Nanobody variants against an Mrr-like N-terminal domain protein

Target sequence: MKFVADRPYAKPEAAAKRLLEYALAIEDSQNRIHVEKVNCPFLFQDKASPAEYGAGIKWLIAEGLIQMHESGGHFTLTEKAKQNVC

Starting nanobody: QLQLQESGPGLVKPSETLSLTCTVSGGSITATGVKWGWIRQPPGKGLEWIGHIDNSGRTDYNPSLENRVTISVDTSKNQFSLKLSSVTAADTAVYYCARSKISDDIGIYSYPDYRGQGTLVTVSS

Predicted starting complex, target first:
Amino acid sequence: MKFVADRPYAKPEAAAKRLLEYALAIEDSQNRIHVEKVNCPFLFQDKASPAEYGAGIKWLIAEGLIQMHESGGHFTLTEKAKQNVC
Amino acid sequence: QLQLQESGPGLVKPSETLSLTCTVSGGSITATGVKWGWIRQPPGKGLEWIGHIDNSGRTDYNPSLENRVTISVDTSKNQFSLKLSSVTAADTAVYYCARSKISDDIGIYSYPDYRGQGTLVTVSS
């Protein structure tokens, strides 16, 4: 069976929403979230690309949904992100 | 070309220590700007990040596992390792070693750019 393969995360907002889903599913998502907890499943399970990951993270930062630590290795969810789930 | 290969026992008894080694070829374990890490996938479940270590020896672990995890580097062998203590059946998974790097091209800091093929470790009494 074949489908015309698409890139469902090609748009930055789509990538961002998927990454946010992973971040929000972490049991204690109010704390520091290591980027690997979202980018490993996004890249390896969802088969997204590093460019799609980067665009998604930039979208989340620009929309004020995450605050990235200066190291680039972890982030926190902002109150805006948490209110959108509830 | 950089390659990562996991090695270690495929069967570990409950309460013992799971010990895996990742051999790095086509690149140096001491490279700057990268982290050497472990991830796993239990059968029928999603990927779980375990932790990583950088060239300075700084480690960062998944808080859910941090009390049981040690990641270390052997620069003379160009290898890094995972030790996971006090294992149970819940630790049965395919274990992957990975390299993560910071890339200015995508403007976002750390992501895995190489992964090994994985090795199944079964915890069985």
């Amino acid at each position: 069976m074949k489908f015309v393969a698409d890139r469902p995360y090609a748009k930055p907002e789509a990538a961002a929403k998927r990454l946010l889903e992973y971040a929000l599913a972490i049991e204690d998502s109010q704390n520091r979230i290591h980027v690997e907890k979202v980018n490993c499943p996004f890249l390896f399970q969802d088969k997204a690309s590093p460019a799609e990951y980067g665009a998604g993270i930039k979208w989340l930062i620009a929309e004020g949904l995450i605050q990235m630590h200066e190291s680039g290795g972890h982030f926190t969810l902002t109150e805006k992100a948490k209110q959108n789930v509830c | 070309q950089l390659q990562l290969q996991e090695s270690g026992p495929g069967l570990v008894k409950p309460s013992e220590t799971l010990s895996l080694t990742c051999t790095v070829s086509g690149g140096s374990i001491t490279a700057t700007g990268v982290k050497w890490g472990w991830i796993r996938q239990p059968p029928g479940k999603g990927l779980e990040w375990i932790g990583h270590i950088d060239n300075s020896g700084r480690t960062d672990y998944n808080p859910s596992l941090e009390n049981r995890v040690t990641i270390s580097v052997d620069t003379s062998k160009n290898q890094f390792s995972l030790k996971l203590s006090s294992v149970t059946a819940a630790d049965t998974a395919v274990y992957y070693c990975a390299r993560s790097k910071i890339s200015d091209d995508i403007g976002i800091y750390s992501y895995p750019d190489y992964r090994g093929q994985g090795t199944l470790v079964t915890v069985s009494s």

Our target is a restriction system protein Mrr-like N-terminal domain-containing protein from Nitrobacteraceae, or possibly one domain of it. The site is mostly helical, with charged Glu36 and Lys37 and a largely nonpolar surface formed by Leu43, Phe44, Pro50 and Tyr53. A strand contributes Met68, and loops supply His34 and Gly72.

The nanobody meets this site with its framework and its CDR2 and CDR3 loops. Numbering is sequential along each chain and follows no antibody scheme. Every structure, gain, loss and tie we discuss is computed rather than measured.

1. We begin with p.Asp60Tyr in CDR2, where the binder's aspartate lies against target His34 and hydrogen-bonds to it. The design ranks worse than the start. Tyrosine finds no lasting contact, perhaps because its large ring fits poorly here.

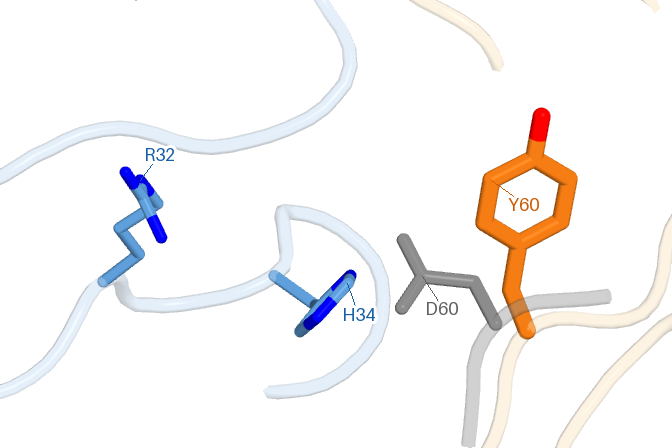
The p.Asp60Tyr mutation near target Arg32 and His34, with the old side chain gray, the new one orange and target residues blue. The close-ups each come from a single predicted structure, whose polar contacts are dashed; the discussion ignores those that don't recur across predictions.

2. Again from the start, p.Pro112Ser replaces a CDR3 proline that rests on target Leu43 and Phe44. The calculation disfavors it. No reliable pose emerges, so we can only suppose that a small polar side chain serves this greasy patch less well.

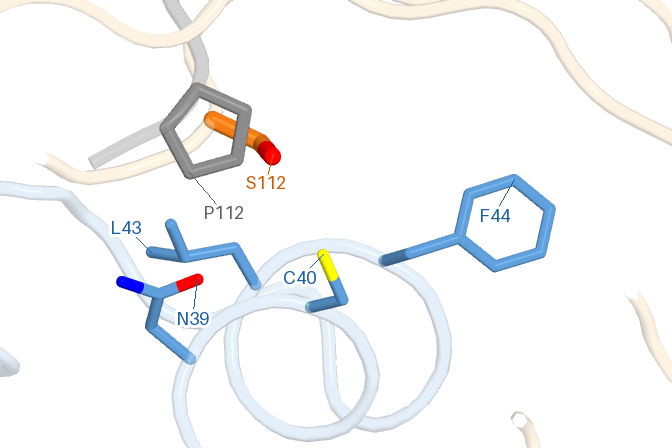
The p.Pro112Ser mutation near target Leu43 and Phe44.

3. Next, p.His52Ser + p.Asp60Leu changes two CDR2 residues that hydrogen-bond to target Glu36 and His34, respectively. The modelled interaction gets weaker. Serine only grazes the glutamate, and leucine touches the histidine without bonding. Binder Lys35 gains a salt bridge to target Glu36, apparently too little compensation.

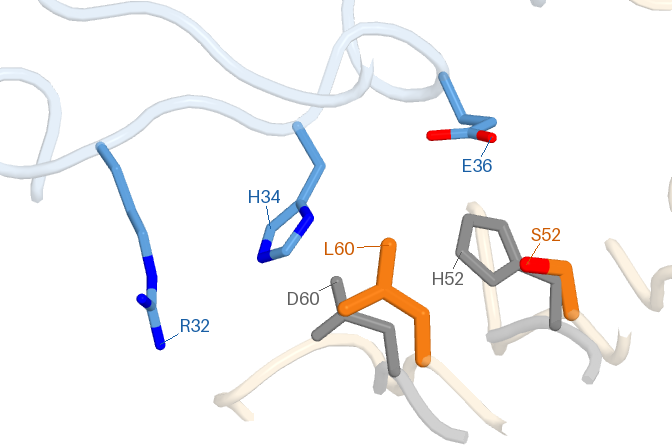
The p.His52Ser + p.Asp60Leu mutations with target Arg32, His34 and Glu36.

4. In p.Thr32Ser + p.Pro112Leu, we change a CDR1 threonine with no stable contact and the proline on target Leu43 and Phe44. The pair is predicted to be harmful. Serine also makes no stable contact, while leucine meets target Cys40 and Phe44 but leaves Leu43. Losing proline is the likelier cause, though it is not isolated here.

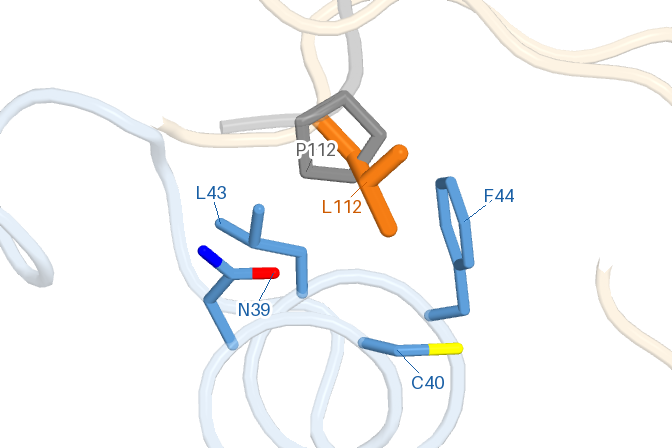
The p.Pro112Leu mutation with target Cys40, Leu43 and Phe44.

5. Now consider p.Tyr109Thr, at a CDR3 tyrosine that leans on target Met68. This design ranks better and becomes the best design so far. Threonine both touches and hydrogen-bonds to target Tyr53, although binder Asn62 loses its bond to target Lys37. A short side chain seems to place its hydroxyl well here.

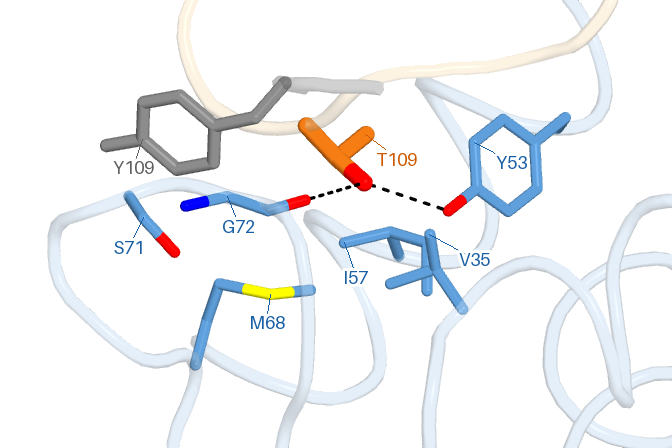
The p.Tyr109Thr mutation with target Tyr53, Met68 and Gly72.

6. From there, p.Thr109Ile replaces the threonine bonded to target Tyr53. The calculation disfavors the change. Isoleucine contacts target Tyr53 and Gly54 but has no hydroxyl to offer, which probably matters since both residues are beta-branched. Binder Ser110 also loses a backbone hydrogen bond with target Gly72.

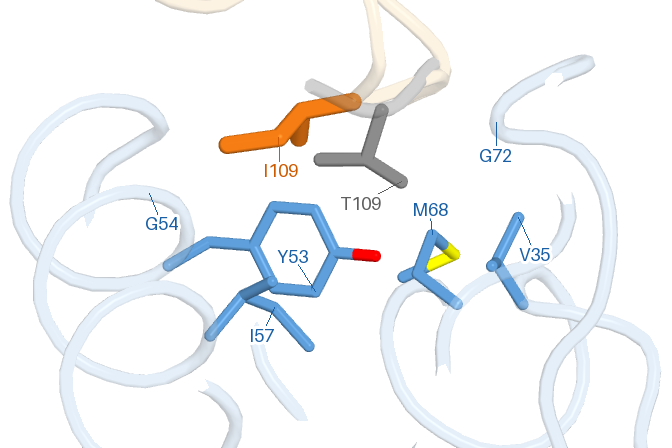
The p.Thr109Ile mutation with target Tyr53, Gly54 and Gly72.

7. With threonine retained, p.His52Arg + p.Ser100Thr alters two neighbors of target Glu36: the histidine hydrogen-bonds to it, and the CDR3 serine brushes it. The ranking hardly moves, and neither mutation is kept. Arginine forms a salt bridge with that glutamate, while the new threonine remains marginal. The cost of stripping water from the charges may cancel their attraction.

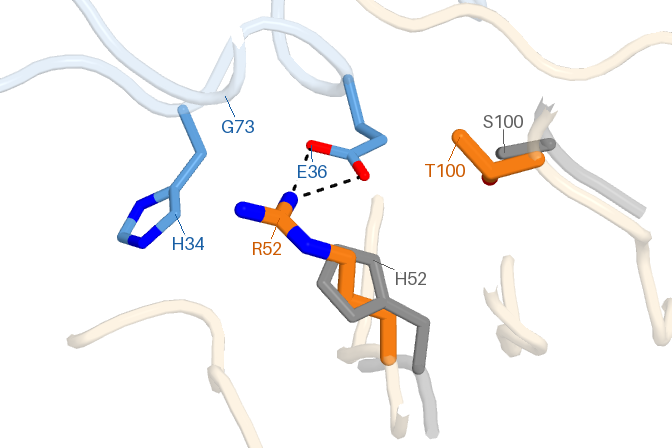
The p.His52Arg + p.Ser100Thr mutations with target His34, Glu36 and Gly73.

8. Take p.Asp60Tyr + p.Ser110Trp. The aspartate bonds to target His34, and the CDR3 serine uses its backbone to bond with target Asn39 and Gly72. This design ranks far worse. It has no trustworthy pose to explain why. The tyrosine was already disfavored alone, but the larger drop suggests that tryptophan adds a penalty.

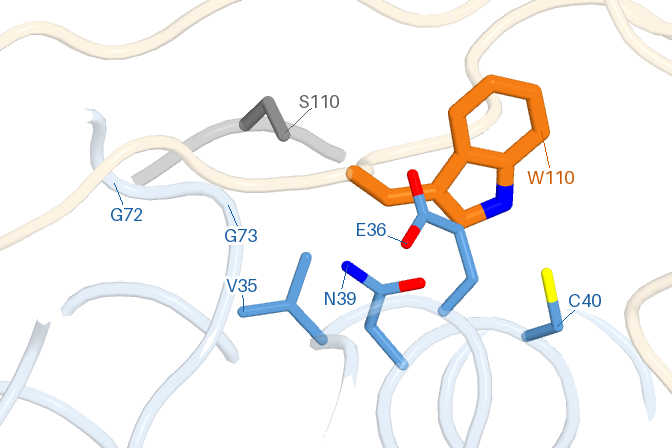
The p.Ser110Trp mutation laid onto the earlier design's pose, near target Asn39 and Gly72.

9. The mutation p.Tyr111Ile replaces a CDR3 ring lying against target Pro50 and Tyr53. It is predicted to be harmful. Isoleucine keeps both partners, and hydrogen bonds even appear elsewhere, so the contacts do not explain the loss. A broad aromatic face may simply cover this surface better.

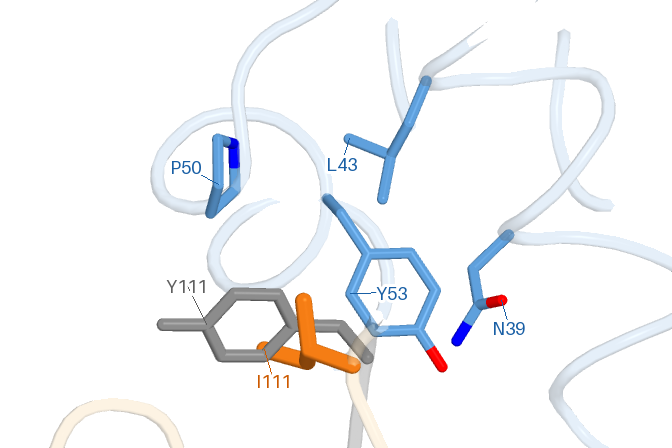
The p.Tyr111Ile mutation with target Leu43, Pro50 and Tyr53.

10. With p.Ser110Phe, we change only the serine whose backbone bonds to target Asn39 and Gly72. The modelled interaction gets much weaker. The calculation cannot place this binder with confidence, so the structural cause remains open.

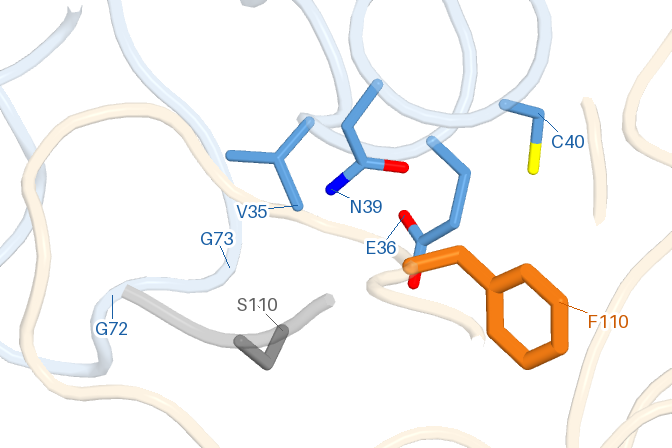
The p.Ser110Phe mutation laid onto the earlier design's pose, near target Asn39 and Gly72.

11. We return to the proline on target Leu43 and Phe44 with p.Pro112Phe. The design ranks worse. Phenylalanine reaches target Glu36, Cys40 and Phe44 but misses Leu43. Polar, aliphatic and aromatic replacements have now all appeared in disfavored designs, suggesting that proline's compact shape or backbone restraint matters.

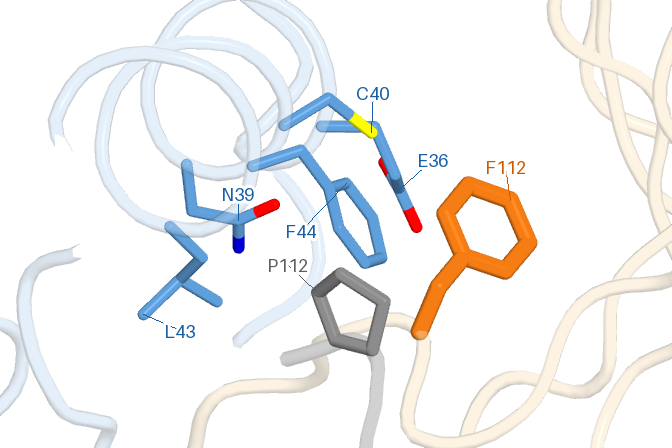
The p.Pro112Phe mutation with target Glu36, Cys40, Leu43 and Phe44.

12. Next comes p.Asp60Ser + p.Tyr111Leu, changing the aspartate bonded to target His34 and the ring on target Pro50 and Tyr53. The calculation disfavors the pair. Serine preserves the hydrogen bond, but leucine retains only Tyr53. Binder Thr109 and Ser110 lose their bonds to target Tyr53 and Gly72, respectively, so the ring may help seat its neighbors.

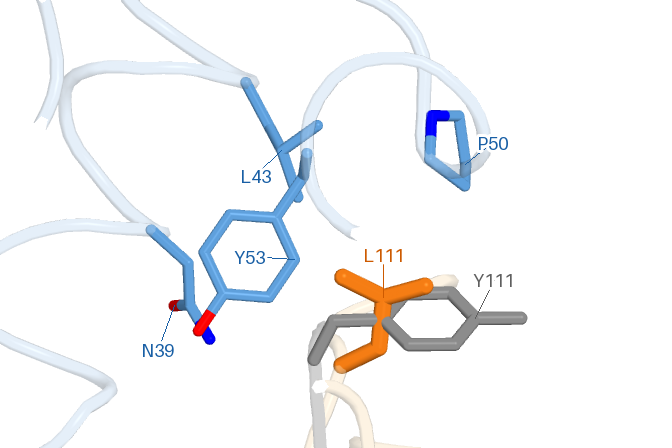
The p.Tyr111Leu mutation with target Pro50 and Tyr53.

13. What about p.Ser110Met, at the serine with backbone bonds to target Asn39 and Gly72? It is predicted to be harmless, with no clear gain, and is not kept. Methionine preserves both bonds, adds a backbone bond to target Tyr53 and rests against Gly72. There appears to be room for a longer side chain, though extra contacts need not improve the ranking.

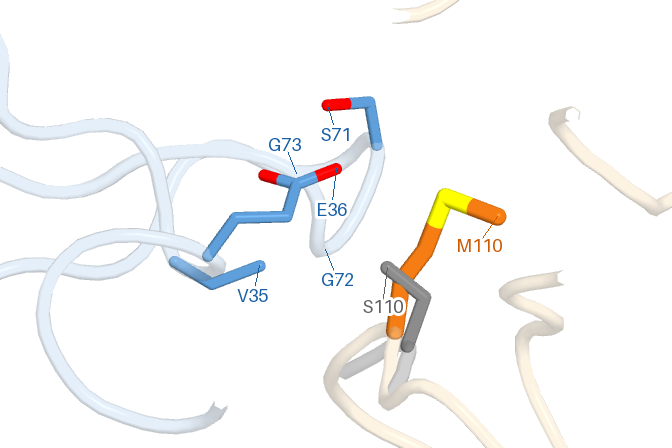
The p.Ser110Met mutation with target Ser71, Gly72 and Gly73.

14. In p.Asp60Thr, we again replace the hydrogen-bond partner of target His34. The design ranks about the same, and aspartate stays. Threonine scarcely reaches the histidine, while binder Ile39 and Trp49 gain contact with target Cys40. That hydrogen bond thus seems dispensable, and its loss alone probably does not explain the tyrosine result in design 1.

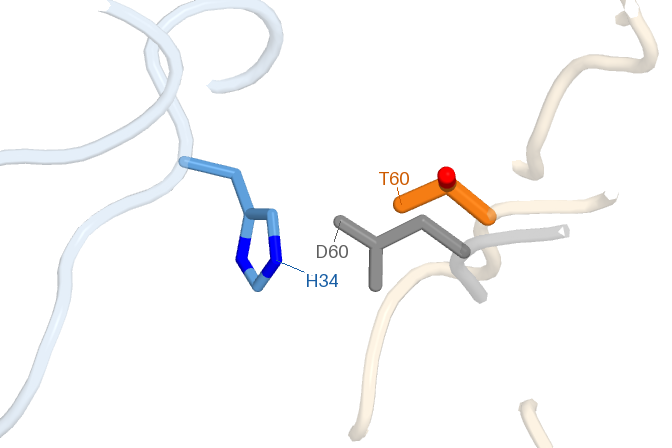
The p.Asp60Thr mutation beside target His34.

15. Now p.Ile102Lys + p.Ser110Tyr changes a CDR3 isoleucine without a stable contact and the serine bonded to target Asn39 and Gly72. The modelled interaction gets stronger, and both mutations enter the best design so far. Lysine hydrogen-bonds to the backbone of target Ser71, while tyrosine keeps both backbone bonds and lies against Gly72. Together they may hold this target loop more fully, but we cannot credit either alone. Nor do the contacts explain why tyrosine is accepted here when phenylalanine fared so poorly.

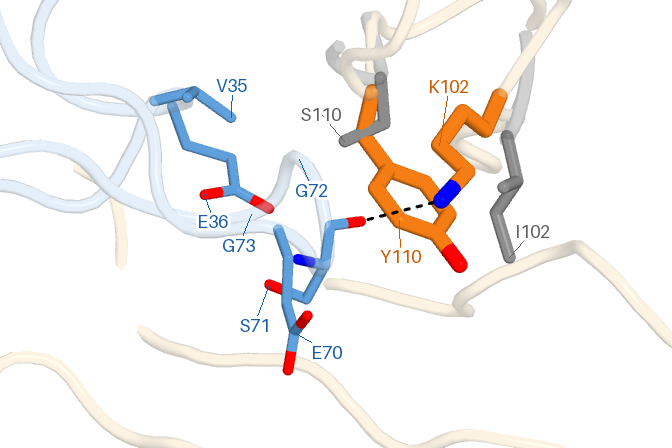
The p.Ile102Lys + p.Ser110Tyr mutations with target Glu70, Ser71 and Gly72.

16. On that background, p.Ser100Leu + p.Ser103Arg replaces two CDR3 serines, neither in persistent contact with the target. The pair is strongly disfavored and yields no dependable pose. The larger side chains might crowd the interface or reshape the loop, but we cannot tell which is responsible.

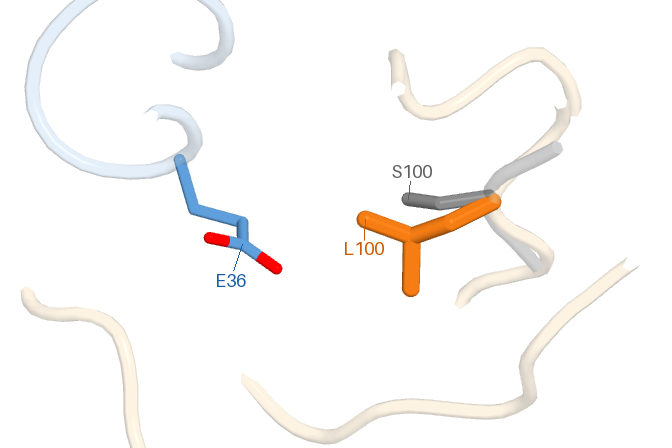
The p.Ser100Leu mutation near target Glu36.

17. Consider p.His52Asn + p.Thr109Gln. The histidine bonds to target Glu36, and the threonine now bonds to target Tyr53 and the Gly72 backbone while touching Met68. The design ranks worse. Bonds to Glu36 and Tyr53 survive, but binder positions 109 and 110 both lose theirs to Gly72. Glutamine's extra length may displace the loop, although asparagine could also contribute.

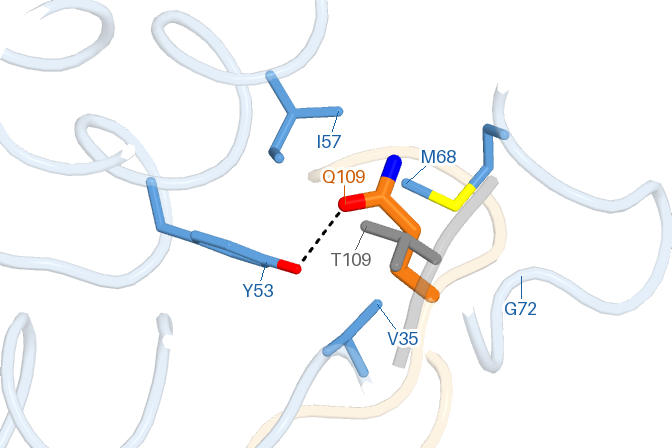
The p.Thr109Gln mutation with target Tyr53, Met68 and Gly72.

18. With p.Thr109Tyr, the starting residue replaces the threonine bonded to target Tyr53 and Gly72. The reversal is predicted to be harmful. Tyrosine spreads across target Tyr53, Ile57, Met68 and Gly72 but makes neither hydrogen bond. As in design 5, a well-placed hydroxyl seems worth more than a large ring.

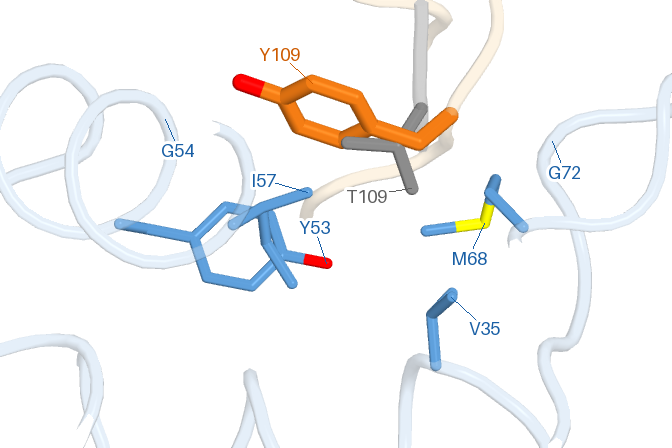
The p.Thr109Tyr mutation with target Tyr53, Ile57, Met68 and Gly72.

19. The mutation p.Ile108Gly removes a CDR3 side chain from a residue that only skims target Gly72. The calculation favors it, and we keep it. Glycine's contact is just as faint, so the contacts offer no explanation. Its flexibility or lack of bulk may let the adjoining residues settle more comfortably.

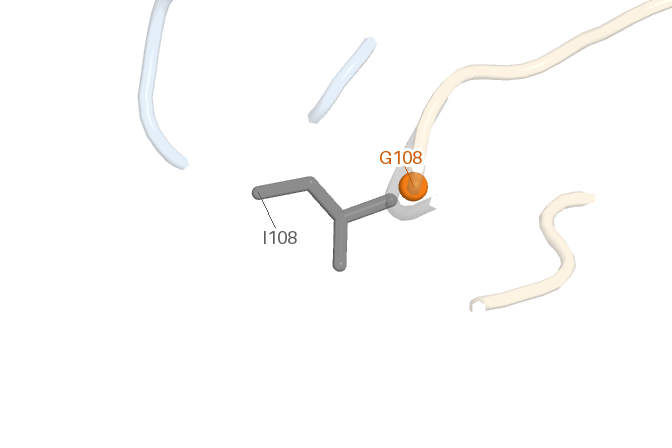
The p.Ile108Gly mutation, with no target residue close enough to draw.

Design 19 is the best overall. It carries p.Ile102Lys + p.Ile108Gly + p.Tyr109Thr + p.Ser110Tyr, ranks far better than the start and has a confidently predicted interface.

Its sequence: QLQLQESGPGLVKPSETLSLTCTVSGGSITATGVKWGWIRQPPGKGLEWIGHIDNSGRTDYNPSLENRVTISVDTSKNQFSLKLSSVTAADTAVYYCARSKKSDDIGGTYYPDYRGQGTLVTVSS

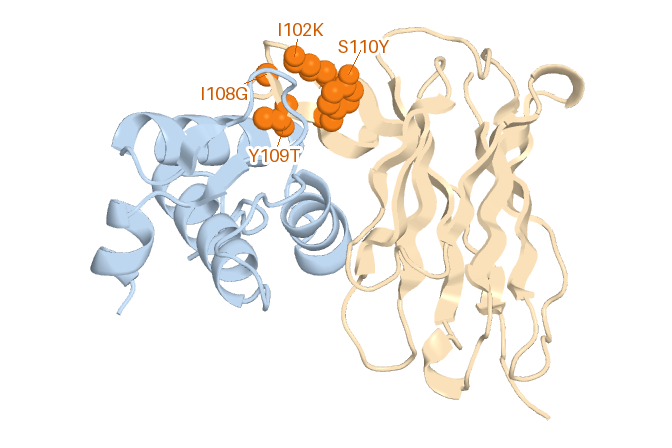
The final complex, with the target pale blue, the binder pale orange and side chains that differ from the start as orange spheres.

So what does this target want? In the binder's CDR3, the predictions favor a short hydroxyl-bearing threonine at 109 for target Tyr53, an aromatic tyrosine at 111 over target Pro50 and Tyr53, and proline at 112 against target Leu43 and Phe44. They also favor glycine at 108 and the pairing of Lys102 with Tyr110. In the final model, that lysine bonds to the backbone of target Glu70 and Ser71, while the tyrosine's backbone bonds to target Asn39 and Gly72.

Around this core, binder Ile39, Leu47 and Arg115 cover target Phe44, binder Trp49 meets target His34 and Glu36, and binder Ile106 meets target Pro50 and Tyr53, though none of these positions was varied. In CDR2, the predictions accept histidine, and apparently arginine, at 52 facing target Glu36. At 60 they accept threonine or aspartate, the latter ending in a salt bridge with target Arg32.

The predictions argue against tyrosine at 60, replacing proline at 112, aliphatic residues at 111, and larger or nonpolar residues at 109. They also warn against combining leucine at 100 with arginine at 103, and against phenylalanine and probably tryptophan at 110, a position where size alone is a poor guide.